# An antibody Fv against a Shewanella SpoIIAA family protein

Let's begin with the surface that the antibody covers. Our target is a SpoIIAA family protein from Shewanella, and the site takes in its N-terminus, the strands that follow, a helical stretch and several neighbouring loops.

Here is the target: MITLTPQGNTLSVAGRLDAAVVKQLWPEVATLVPADTSCLDLRQLSYSDSAGVAFLLELWQRAHSRGQSITLMSPSPQLGKLIALYDLEAFFVEEA

And here is the starting Fv: VH: QITLKESGPTLVKPTQTLTLTCTFSGFSLSNKYVQASWIRQPPGKALEWLASILLEILKNYNPSLKSRLTVTKDTSKNQVVLTMTNMDPVDTATYYCARVENMTFDYWGQGTLVTVSS VL: DIQMTQSPSSLSTSVGDRVTITCRASQDISSDLAWYQQKPGKAPKLLIYDASSLQSGVASRFSGSGSGTDFTFTISSLQPEDVATYFCQQYYGDPLTFGQGTKLEIK

The predicted pose of the binder on its target:
């Protein structure tokens, strides 16, 4: 299960983001991130698989393509392992 | 200020389909980031999570009950609806709807007791 | 499924006593645990989230601690209005699961 909580310019993502969740969220991928969002806070995203990481990058890419700058912030230790495994550190910011 | 209220039948015969409605007040389900859940509590037993819905399209079900459950969101009516097929006496419980906040349940409805018997 | 086992199943103590209830997970759930209070005939009320964080509007006599598999819920000084069933919920994995509850009574 996953939660999405907008607060100011931040969208907080909590719970688990796996292939099954990604499949269900995909029809909303273009609009999932509010237009006024500048940060996806990943601090409470306790689990992701490779599909989840790819989905976060897709959200980033789609926002960037429409001129919206967003930061993927504060990956959890478990997500940090996947980031390191796939050499994706450049997309993520560690500080809150 | 935020309240949730369950409505639907209180008595259901075995094999029938149960439909329960959760109505939100003081908060709008047109906010697509609002997540709602259904949880049940058989008399004298632990709570059991049934289903959750986010964005009208992201639906999570308890795997043990998944084939019997459907959850939907109707933003125009400010409602979340649970359907449970093939009811059995063991499904007798108080059914709650709740708002999900950071994977926990911060607002609950009062609950509705559903009895399944002949 | 992640099973949550509470201890004790019931407890009877005096007003002003310190109350301790434990919850054990069948696997490591990090700190993804909440505590609820349920009074007879009422819906549950969230007290504690993230194992130790107090929900807004909840009295400071309630606290939680632990991580991994062993968690503790504490009432520092029992009040008459604290008569209820208390239970934990894990949100580390699907399905979300609850402890069976601890019924708290006053002698």
């Amino acid at each position: 299960m996953i939660t999405l909580t907008p607060q100011g310019n931040t969208l907080s993502v909590a719970g688990r983001l796996d292939a099954a969740v990604v499949k269900q969220l995909w029809p909303e991928v273009a609009t999932l991130v509010p237009a006024d969002t500048s940060c996806l806070d990943l601090r409470q995203l306790s689990y992701s698989d490779s599909a989840g990481v790819a989905f976060l990058l897709e959200l980033w890419q789609r926002a960037h393509s429409r001129g919206q700058s967003i930061t993927l912030m504060s990956p959890s230790p478990q997500l940090g392992k996947l980031i390191a495994l796939y050499d994706l550190e450049a997309f993520f910011v560690e500080e809150a | 200020q935020i309240t949730l209220k369950e409505s639907g039948p209180t008595l259901v015969k075995p094999t029938q389909t149960l439909t329960l409605t959760c109505t939100f007040s003081g908060f709008s389900l047109s906010n697509k980031y609002v997540q709602a859940s259904w949880i049940r509590q058989p008399p004298g037993k632990a709570l059991e999570w049934l289903a959750s819905i986010l964005l009208e399209i992201l639906k999570n079900y308890n795997p043990s009950l998944k084939s019997r459950l459907t959850v939907t969101k109707d933003t125009s009516k400010n409602q979340v609806v649970l359907t449970m097929t093939n009811m059995d006496p063991v499904d007798t419980a108080t059914y709650y709807c709740a708002r999900v906040e950071n994977m926990t349940f911060d607002y609950w409805g009062q609950g509705t007791l559903v009895t399944v018997s002949s | 499924d992640i099973q949550m086992t509470q201890s004790p199943s019931s407890l009877s103590t005096s007003v002003g006593d310190r109350v301790t209830i434990t919850c054990r997970a069948s696997q490591d759930i990090s700190s993804d645990l909440a505590w609820y209070q349920q009074k007879p005939g009422k819906a549950p009320k969230l007290l504690i989230y993230d194992a130790s964080s107090l929900q807004s509007g909840v009295a400071s006599r309630f606290s939680g601690s632990g991580s991994g598999t062993d968690f503790t819920f504490t009432i520092s000084s029992l009040q008459p209005e604290d008569v209820a069933t208390y239970f934990c919920q894990q949100y580390y994995g699907d399905p979300l699961t609850f402890g069976q509850g601890t019924k708290l009574e006053i002698k």

I label antibody residues heavy or light, and number them sequentially along each chain, without an antibody numbering scheme. Each variant is compared with the baseline, meaning the best design up to that point. All the structures and binding effects I describe are computed predictions, and none is an experimental measurement.

## The N-terminal strand and its flanking loops

We start with heavy M103F, in CDR-H3, and the modelled interface deteriorates sharply. The methionine nestles among target M1, I2, T3, A14 and G15, whereas with phenylalanine the antibody cannot be placed reliably. My reading is that a flexible side chain can follow this surface and a rigid ring cannot. We keep methionine.

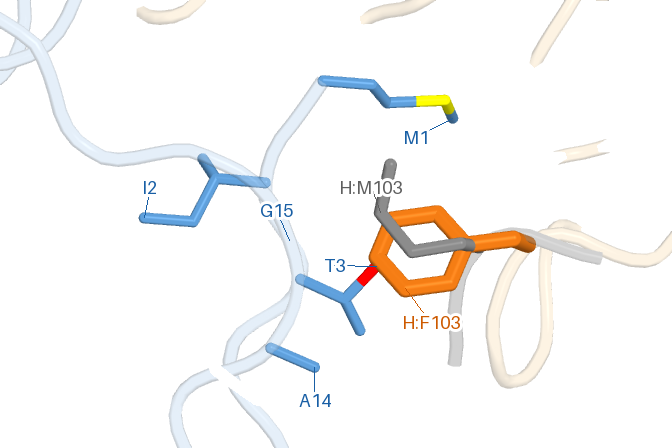
Heavy M103F beside target M1, I2, T3, A14 and G15, with the old side chain gray, the new one orange and target residues blue, as in every close-up. Here and below, any dashes link polar atoms that lie close in one sampled model; the text goes by what most predictions agree on, which may be fewer bonds.

Light D32Y, in CDR-L1, is predicted to strengthen binding greatly. The aspartate only grazes target S46. Tyrosine lies against target Q44 and S46 and hydrogen-bonds to the backbone of target R43. Elsewhere, heavy V100 and the heavy N102 backbone engage target T3, and heavy E101 meets target T5, although the heavy K59 backbone loses its bond to target Q24. The benefit could come from adding the ring or from removing the charge, and this comparison cannot separate them. The variant becomes our baseline.

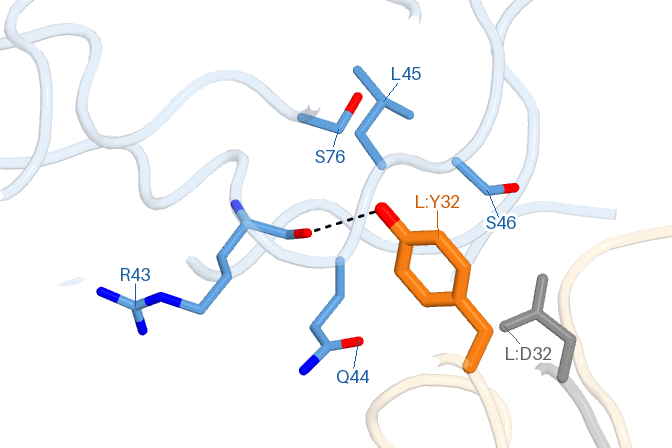
Light D32Y with target R43, Q44, L45, S46 and S76.

With heavy Y33P, in CDR-H1, we expect a much weaker binder. The tyrosine rests among target L4, P6, L11, L32 and P34, and hydrogen-bonds to the target L32 backbone. The proline variant has no dependable binding geometry. Proline probably leaves this hydrophobic patch uncovered, and it may also distort the loop. Tyrosine stays.

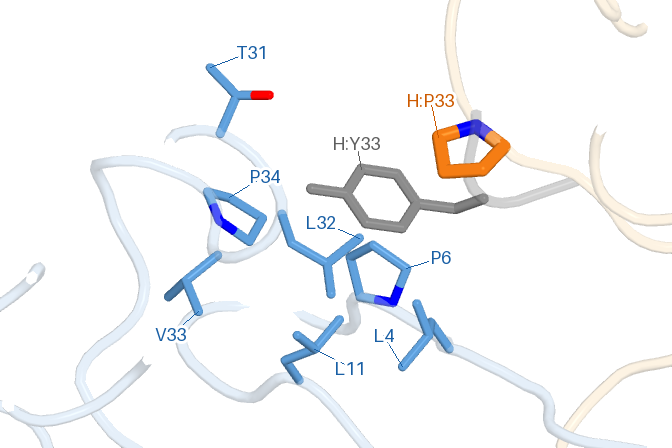
Heavy Y33P, laid onto the earlier design's pose, with target L4, P6, L11, L32 and P34.

Light D94S, in CDR-L3, is predicted to weaken binding severely. The aspartate touches target M1 and hydrogen-bonds to its backbone; with serine, the arrangement of the complex is uncertain. A carboxylate plausibly suits the start of the target chain, where a free amino group would carry positive charge, while serine is shorter and neutral. We retain aspartate.

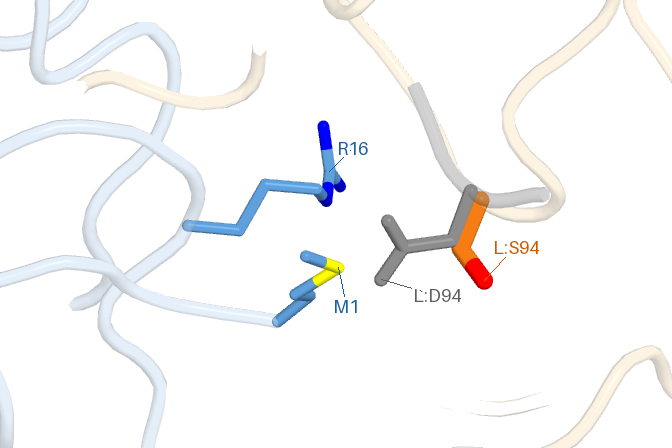
Light D94S near target M1 and R16.

Now take heavy N102R, in CDR-H3, which leaves predicted binding about the same. The backbone hydrogen bond to target T3 survives. The side chain gives up its bond to target S12, forms one to target Q7, and lies along target T5 and Q44. Apparently the exchange is even, so reaching more of the target need not help. Asparagine remains.

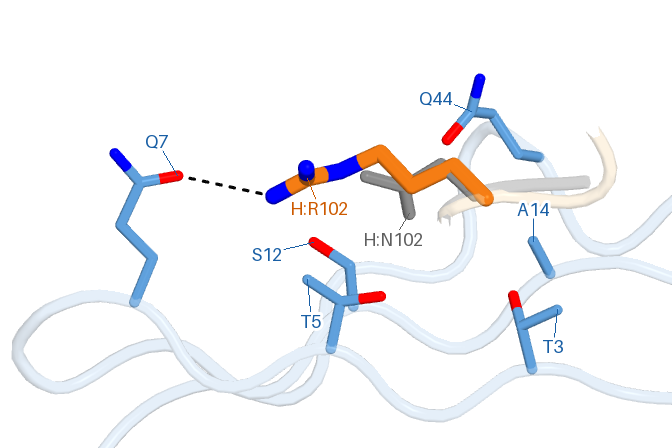
Heavy N102R with target T3, T5, Q7, S12 and Q44.

In the same loop comes heavy V100L, and the modelled interface improves. Valine and leucine both sit against target M1 and T3, and heavy S52 loses its contact with target M1, so the contacts alone do not explain the gain. Perhaps the longer aliphatic side chain fills the space more closely. We carry leucine forward.

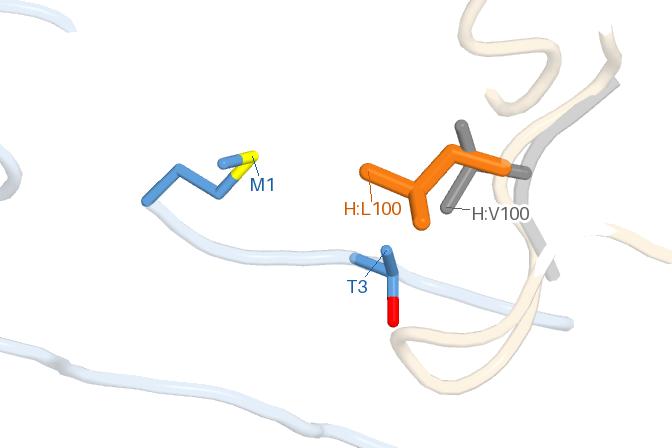
Heavy V100L beside target M1 and T3.

Heavy L100Y is expected to give a far weaker binder. Tyrosine still meets target M1 and T3, but consider its neighbours. Heavy N102 loses its hydrogen bonds to target T3 and S12, and heavy M103 comes away from target M1. Heavy S52 and K59 regain their earlier contacts, without making up the difference. I infer that this site accommodates leucine, while a bulky ring displaces CDR-H3. Leucine stays.

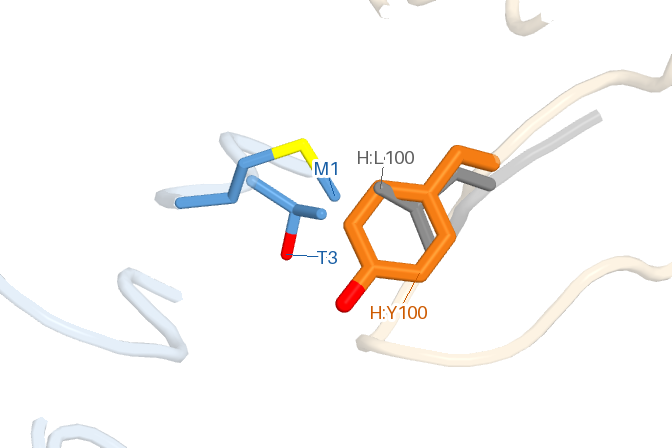
Heavy L100Y beside target M1 and T3.

## The helical stretch and the adjoining loop

Moving to CDR-H1, heavy K32R is predicted to strengthen binding. In the baseline, lysine hydrogen-bonds to the side chain and backbone of target T31, but lacks the salt bridge to target E28 seen in the starting design. Arginine makes that bridge while holding target T31, probably because its broad guanidinium group can span both partners. Heavy L54, I57 and L58 also gain contact with target L4, E28 and V21 respectively, while heavy L100 leaves target M1. Arginine joins the baseline.

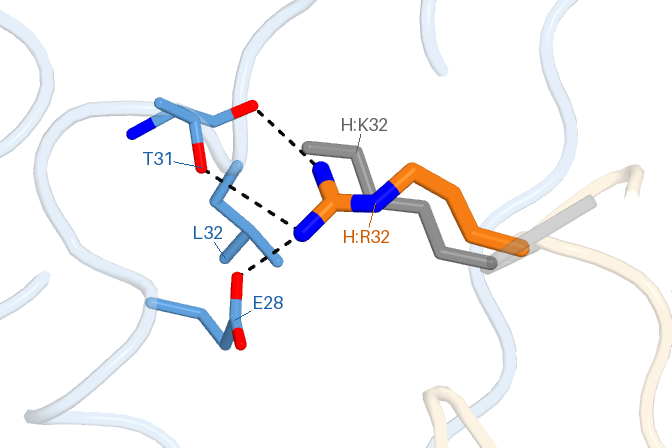
Heavy K32R with target E28, T31 and L32.

With heavy R32W, the modelled interface deteriorates drastically. Where arginine links target E28 and T31, tryptophan yields no trustworthy placement of the antibody, so I cannot describe its contacts. The indole is uncharged and has much less capacity for hydrogen bonding, which likely accounts for the loss. We keep arginine.

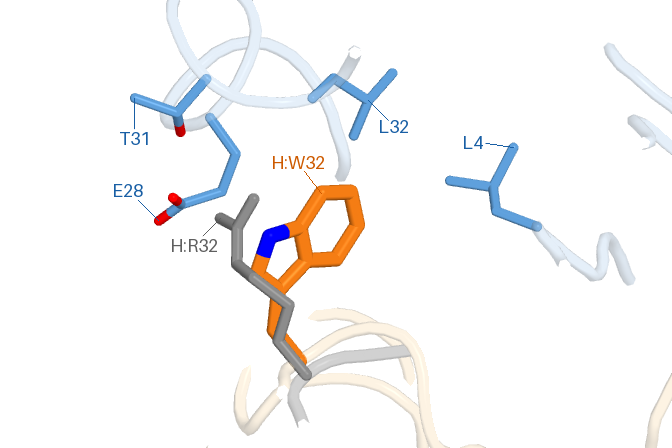
Heavy R32W with target L4, E28, T31 and L32.

## The loops facing the light chain

Light Y32Q makes no appreciable difference to predicted binding. Glutamine trades the tyrosine's packing and its bond to the target R43 backbone for a hydrogen bond to target Q44. Light D50 loses its own bond to that residue, and heavy I57 picks up target L25. The ring therefore seems dispensable, which points toward removal of the aspartate as the source of the earlier gain. The baseline keeps tyrosine.

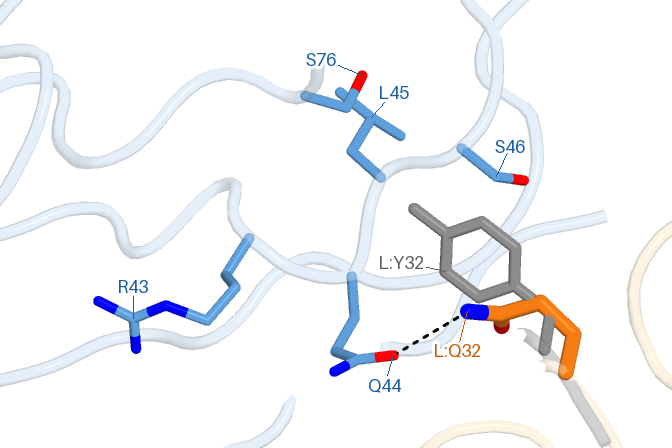
Light Y32Q with target R43, Q44, L45, S46 and S76.

For light Y92D, in CDR-L3, we expect a weaker binder. The tyrosine leans on target S46, and its backbone hydrogen-bonds to target R16 and S46. Aspartate retains only the bond to target R16. Notice that a side-chain substitution can cost a backbone bond, possibly because the ring helps hold the loop in position. We do not adopt it.

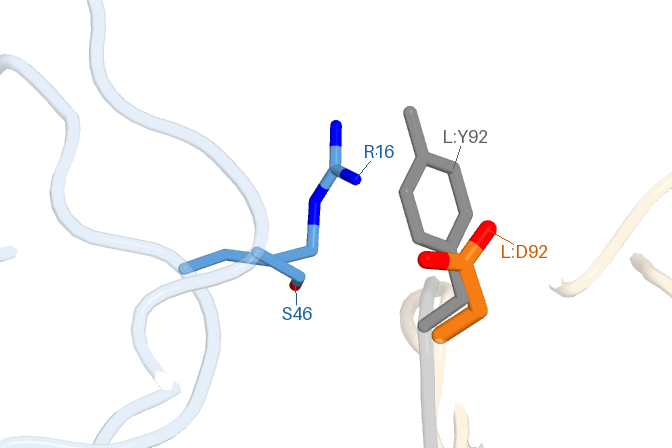
Light Y92D beside target R16 and S46.

## The heavy chain along the helical stretch

Heavy R32F is predicted to weaken binding substantially. Phenylalanine settles against target E28 and L32, but the salt bridge and the hydrogen bonds to target T31 disappear. Heavy L54 loses target L4 and heavy L58 loses target V21 and L25, though light D94 gains packing against target M1. Nonpolar contact appears to be a poor replacement for the polar network here, and arginine remains.

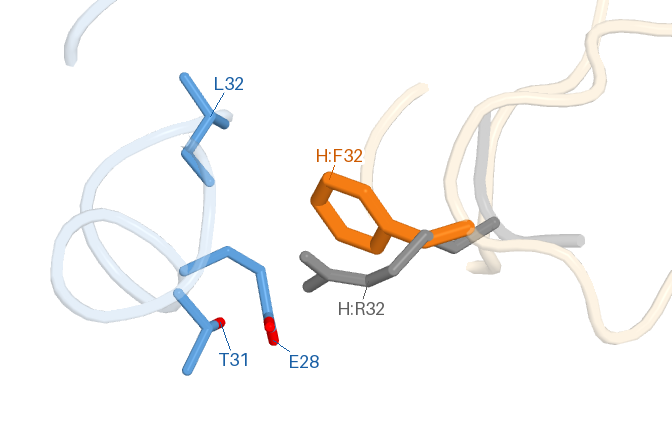
Heavy R32F with target E28, T31 and L32.

Heavy R32E reverses the charge, and the variant is expected to be a much weaker binder. Glutamate finds no lasting partner on the target, presumably because target E28, which pairs with arginine, now repels it. Heavy L58 also loses target V21, and heavy N102 loses a hydrogen bond to target T5. The baseline is unchanged.

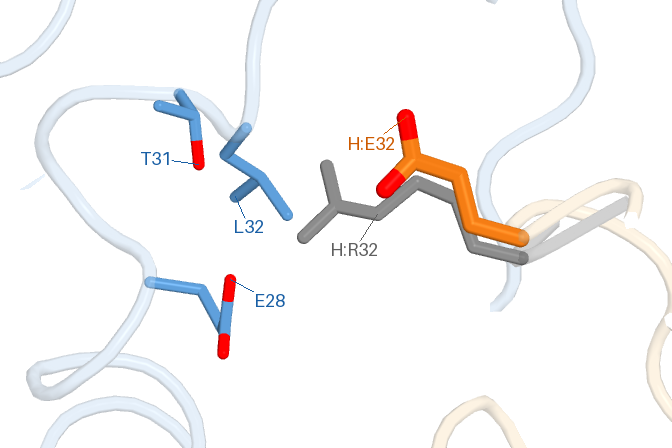
Heavy R32E with target E28, T31 and L32.

In CDR-H2 we have heavy K59L, and the modelled interface deteriorates. In this baseline the lysine's backbone hydrogen-bonds to target Q24, which leucine merely brushes. Again heavy L58 loses target V21 and heavy N102 its bond to target T5. Since lysine's bond comes from the main chain, the effect may be indirect, through loop shape. We keep lysine.

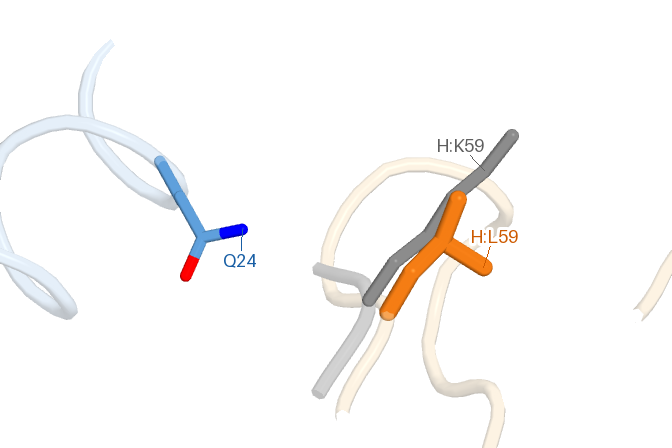
Heavy K59L beside target Q24.

## The light and heavy flanks of the site

With light Y32I, predicted binding is essentially unchanged. Isoleucine only skims target S46, giving up the tyrosine's contacts with target R43 and Q44, and light Y92 no longer rests on target S46. That so much contact can go at no evident cost again suggests that the absence of aspartate matters most. Tyrosine is retained.

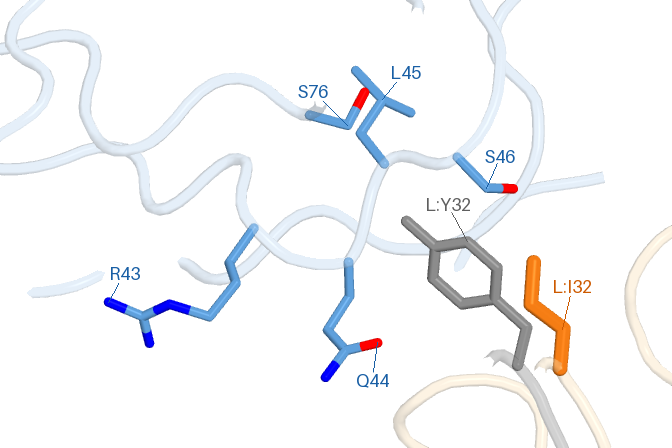
Light Y32I with target R43, Q44, L45, S46 and S76.

Heavy I57H, in CDR-H2, is expected to make a stronger binder. Isoleucine simply lies against target E28; histidine keeps that contact and adds a hydrogen bond, which plausibly suits a carboxylate better. New packing appears between heavy R32 and target T31, heavy L55 and target E28, and light D94 and target M1. Meanwhile, heavy L54 loses target L4 and heavy L58 loses target V21. Histidine enters the baseline.

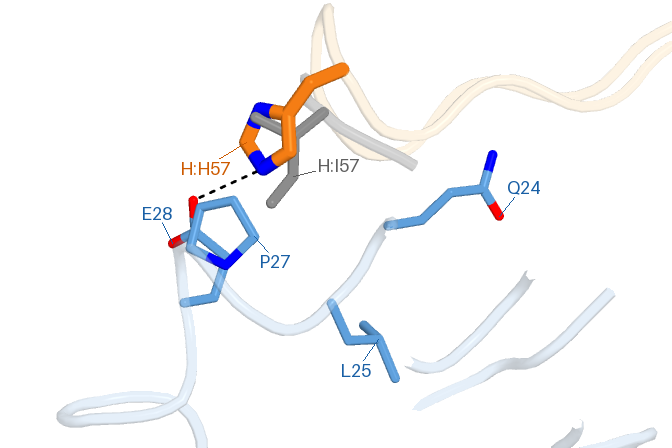
Heavy I57H with target Q24, L25, P27 and E28.

Light Y32W leaves the modelled interface about as good as before. Tryptophan covers target Q44 and S46 as tyrosine does, but lacks the bond to the target R43 backbone, and the light Y92 backbone loses its bond to target S46. This position seems to accept uncharged side chains of quite different shapes. We stay with tyrosine.

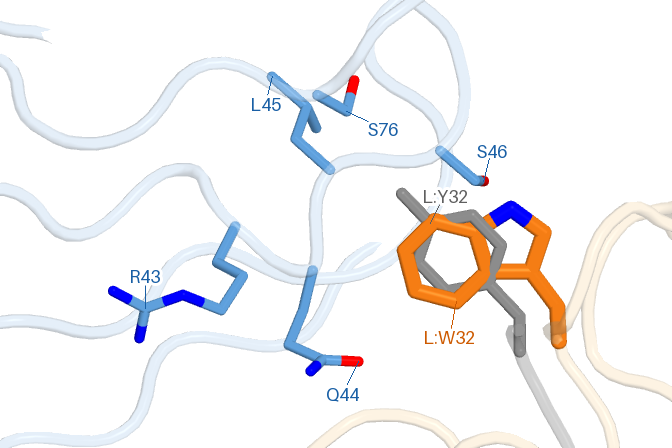
Light Y32W with target R43, Q44, L45, S46 and S76.

## The interface as a whole

The best design overall combines light D32Y with heavy V100L, K32R and I57H. It is predicted to bind far more strongly than the starting Fv, and its interface is modelled with confidence.

Here is its sequence: VH: QITLKESGPTLVKPTQTLTLTCTFSGFSLSNRYVQASWIRQPPGKALEWLASILLEHLKNYNPSLKSRLTVTKDTSKNQVVLTMTNMDPVDTATYYCARLENMTFDYWGQGTLVTVSS VL: DIQMTQSPSSLSTSVGDRVTITCRASQDISSYLAWYQQKPGKAPKLLIYDASSLQSGVASRFSGSGSGTDFTFTISSLQPEDVATYFCQQYYGDPLTFGQGTKLEIK

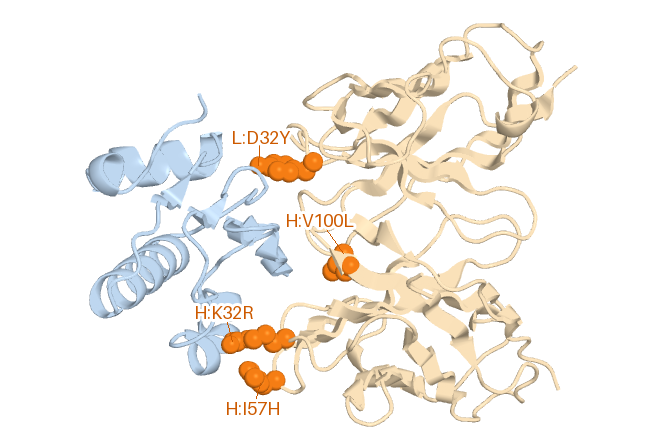
The whole final complex, with the target pale blue, the binder pale orange and the side chains that differ from the start as orange spheres.

So what does this target want from a binder? Around target M1 and the N-terminal strand, the predictions favor flexible or medium-sized hydrophobic side chains, methionine at heavy 103 and leucine at heavy 100, with aspartate at light 94 to meet the terminal backbone. They favor tyrosine at heavy 33 over the hydrophobic patch, and tyrosine at light 92 against target S46.

Around target E28 and T31, the preference is for polar partners: arginine at heavy 32 to supply charge and hydrogen bonds, and histidine at heavy 57. Nearby, lysine at heavy 59 fares better than leucine. Light 32 is more permissive, with tyrosine, glutamine, isoleucine and tryptophan performing similarly.

The predictions argue against aromatic rings at heavy 32, 100 and 103, and against negative charge at heavy 32, light 32 and light 92. They also disfavor proline at heavy 33 and serine at light 94, each of which replaces a side chain that hydrogen-bonds to the target's backbone.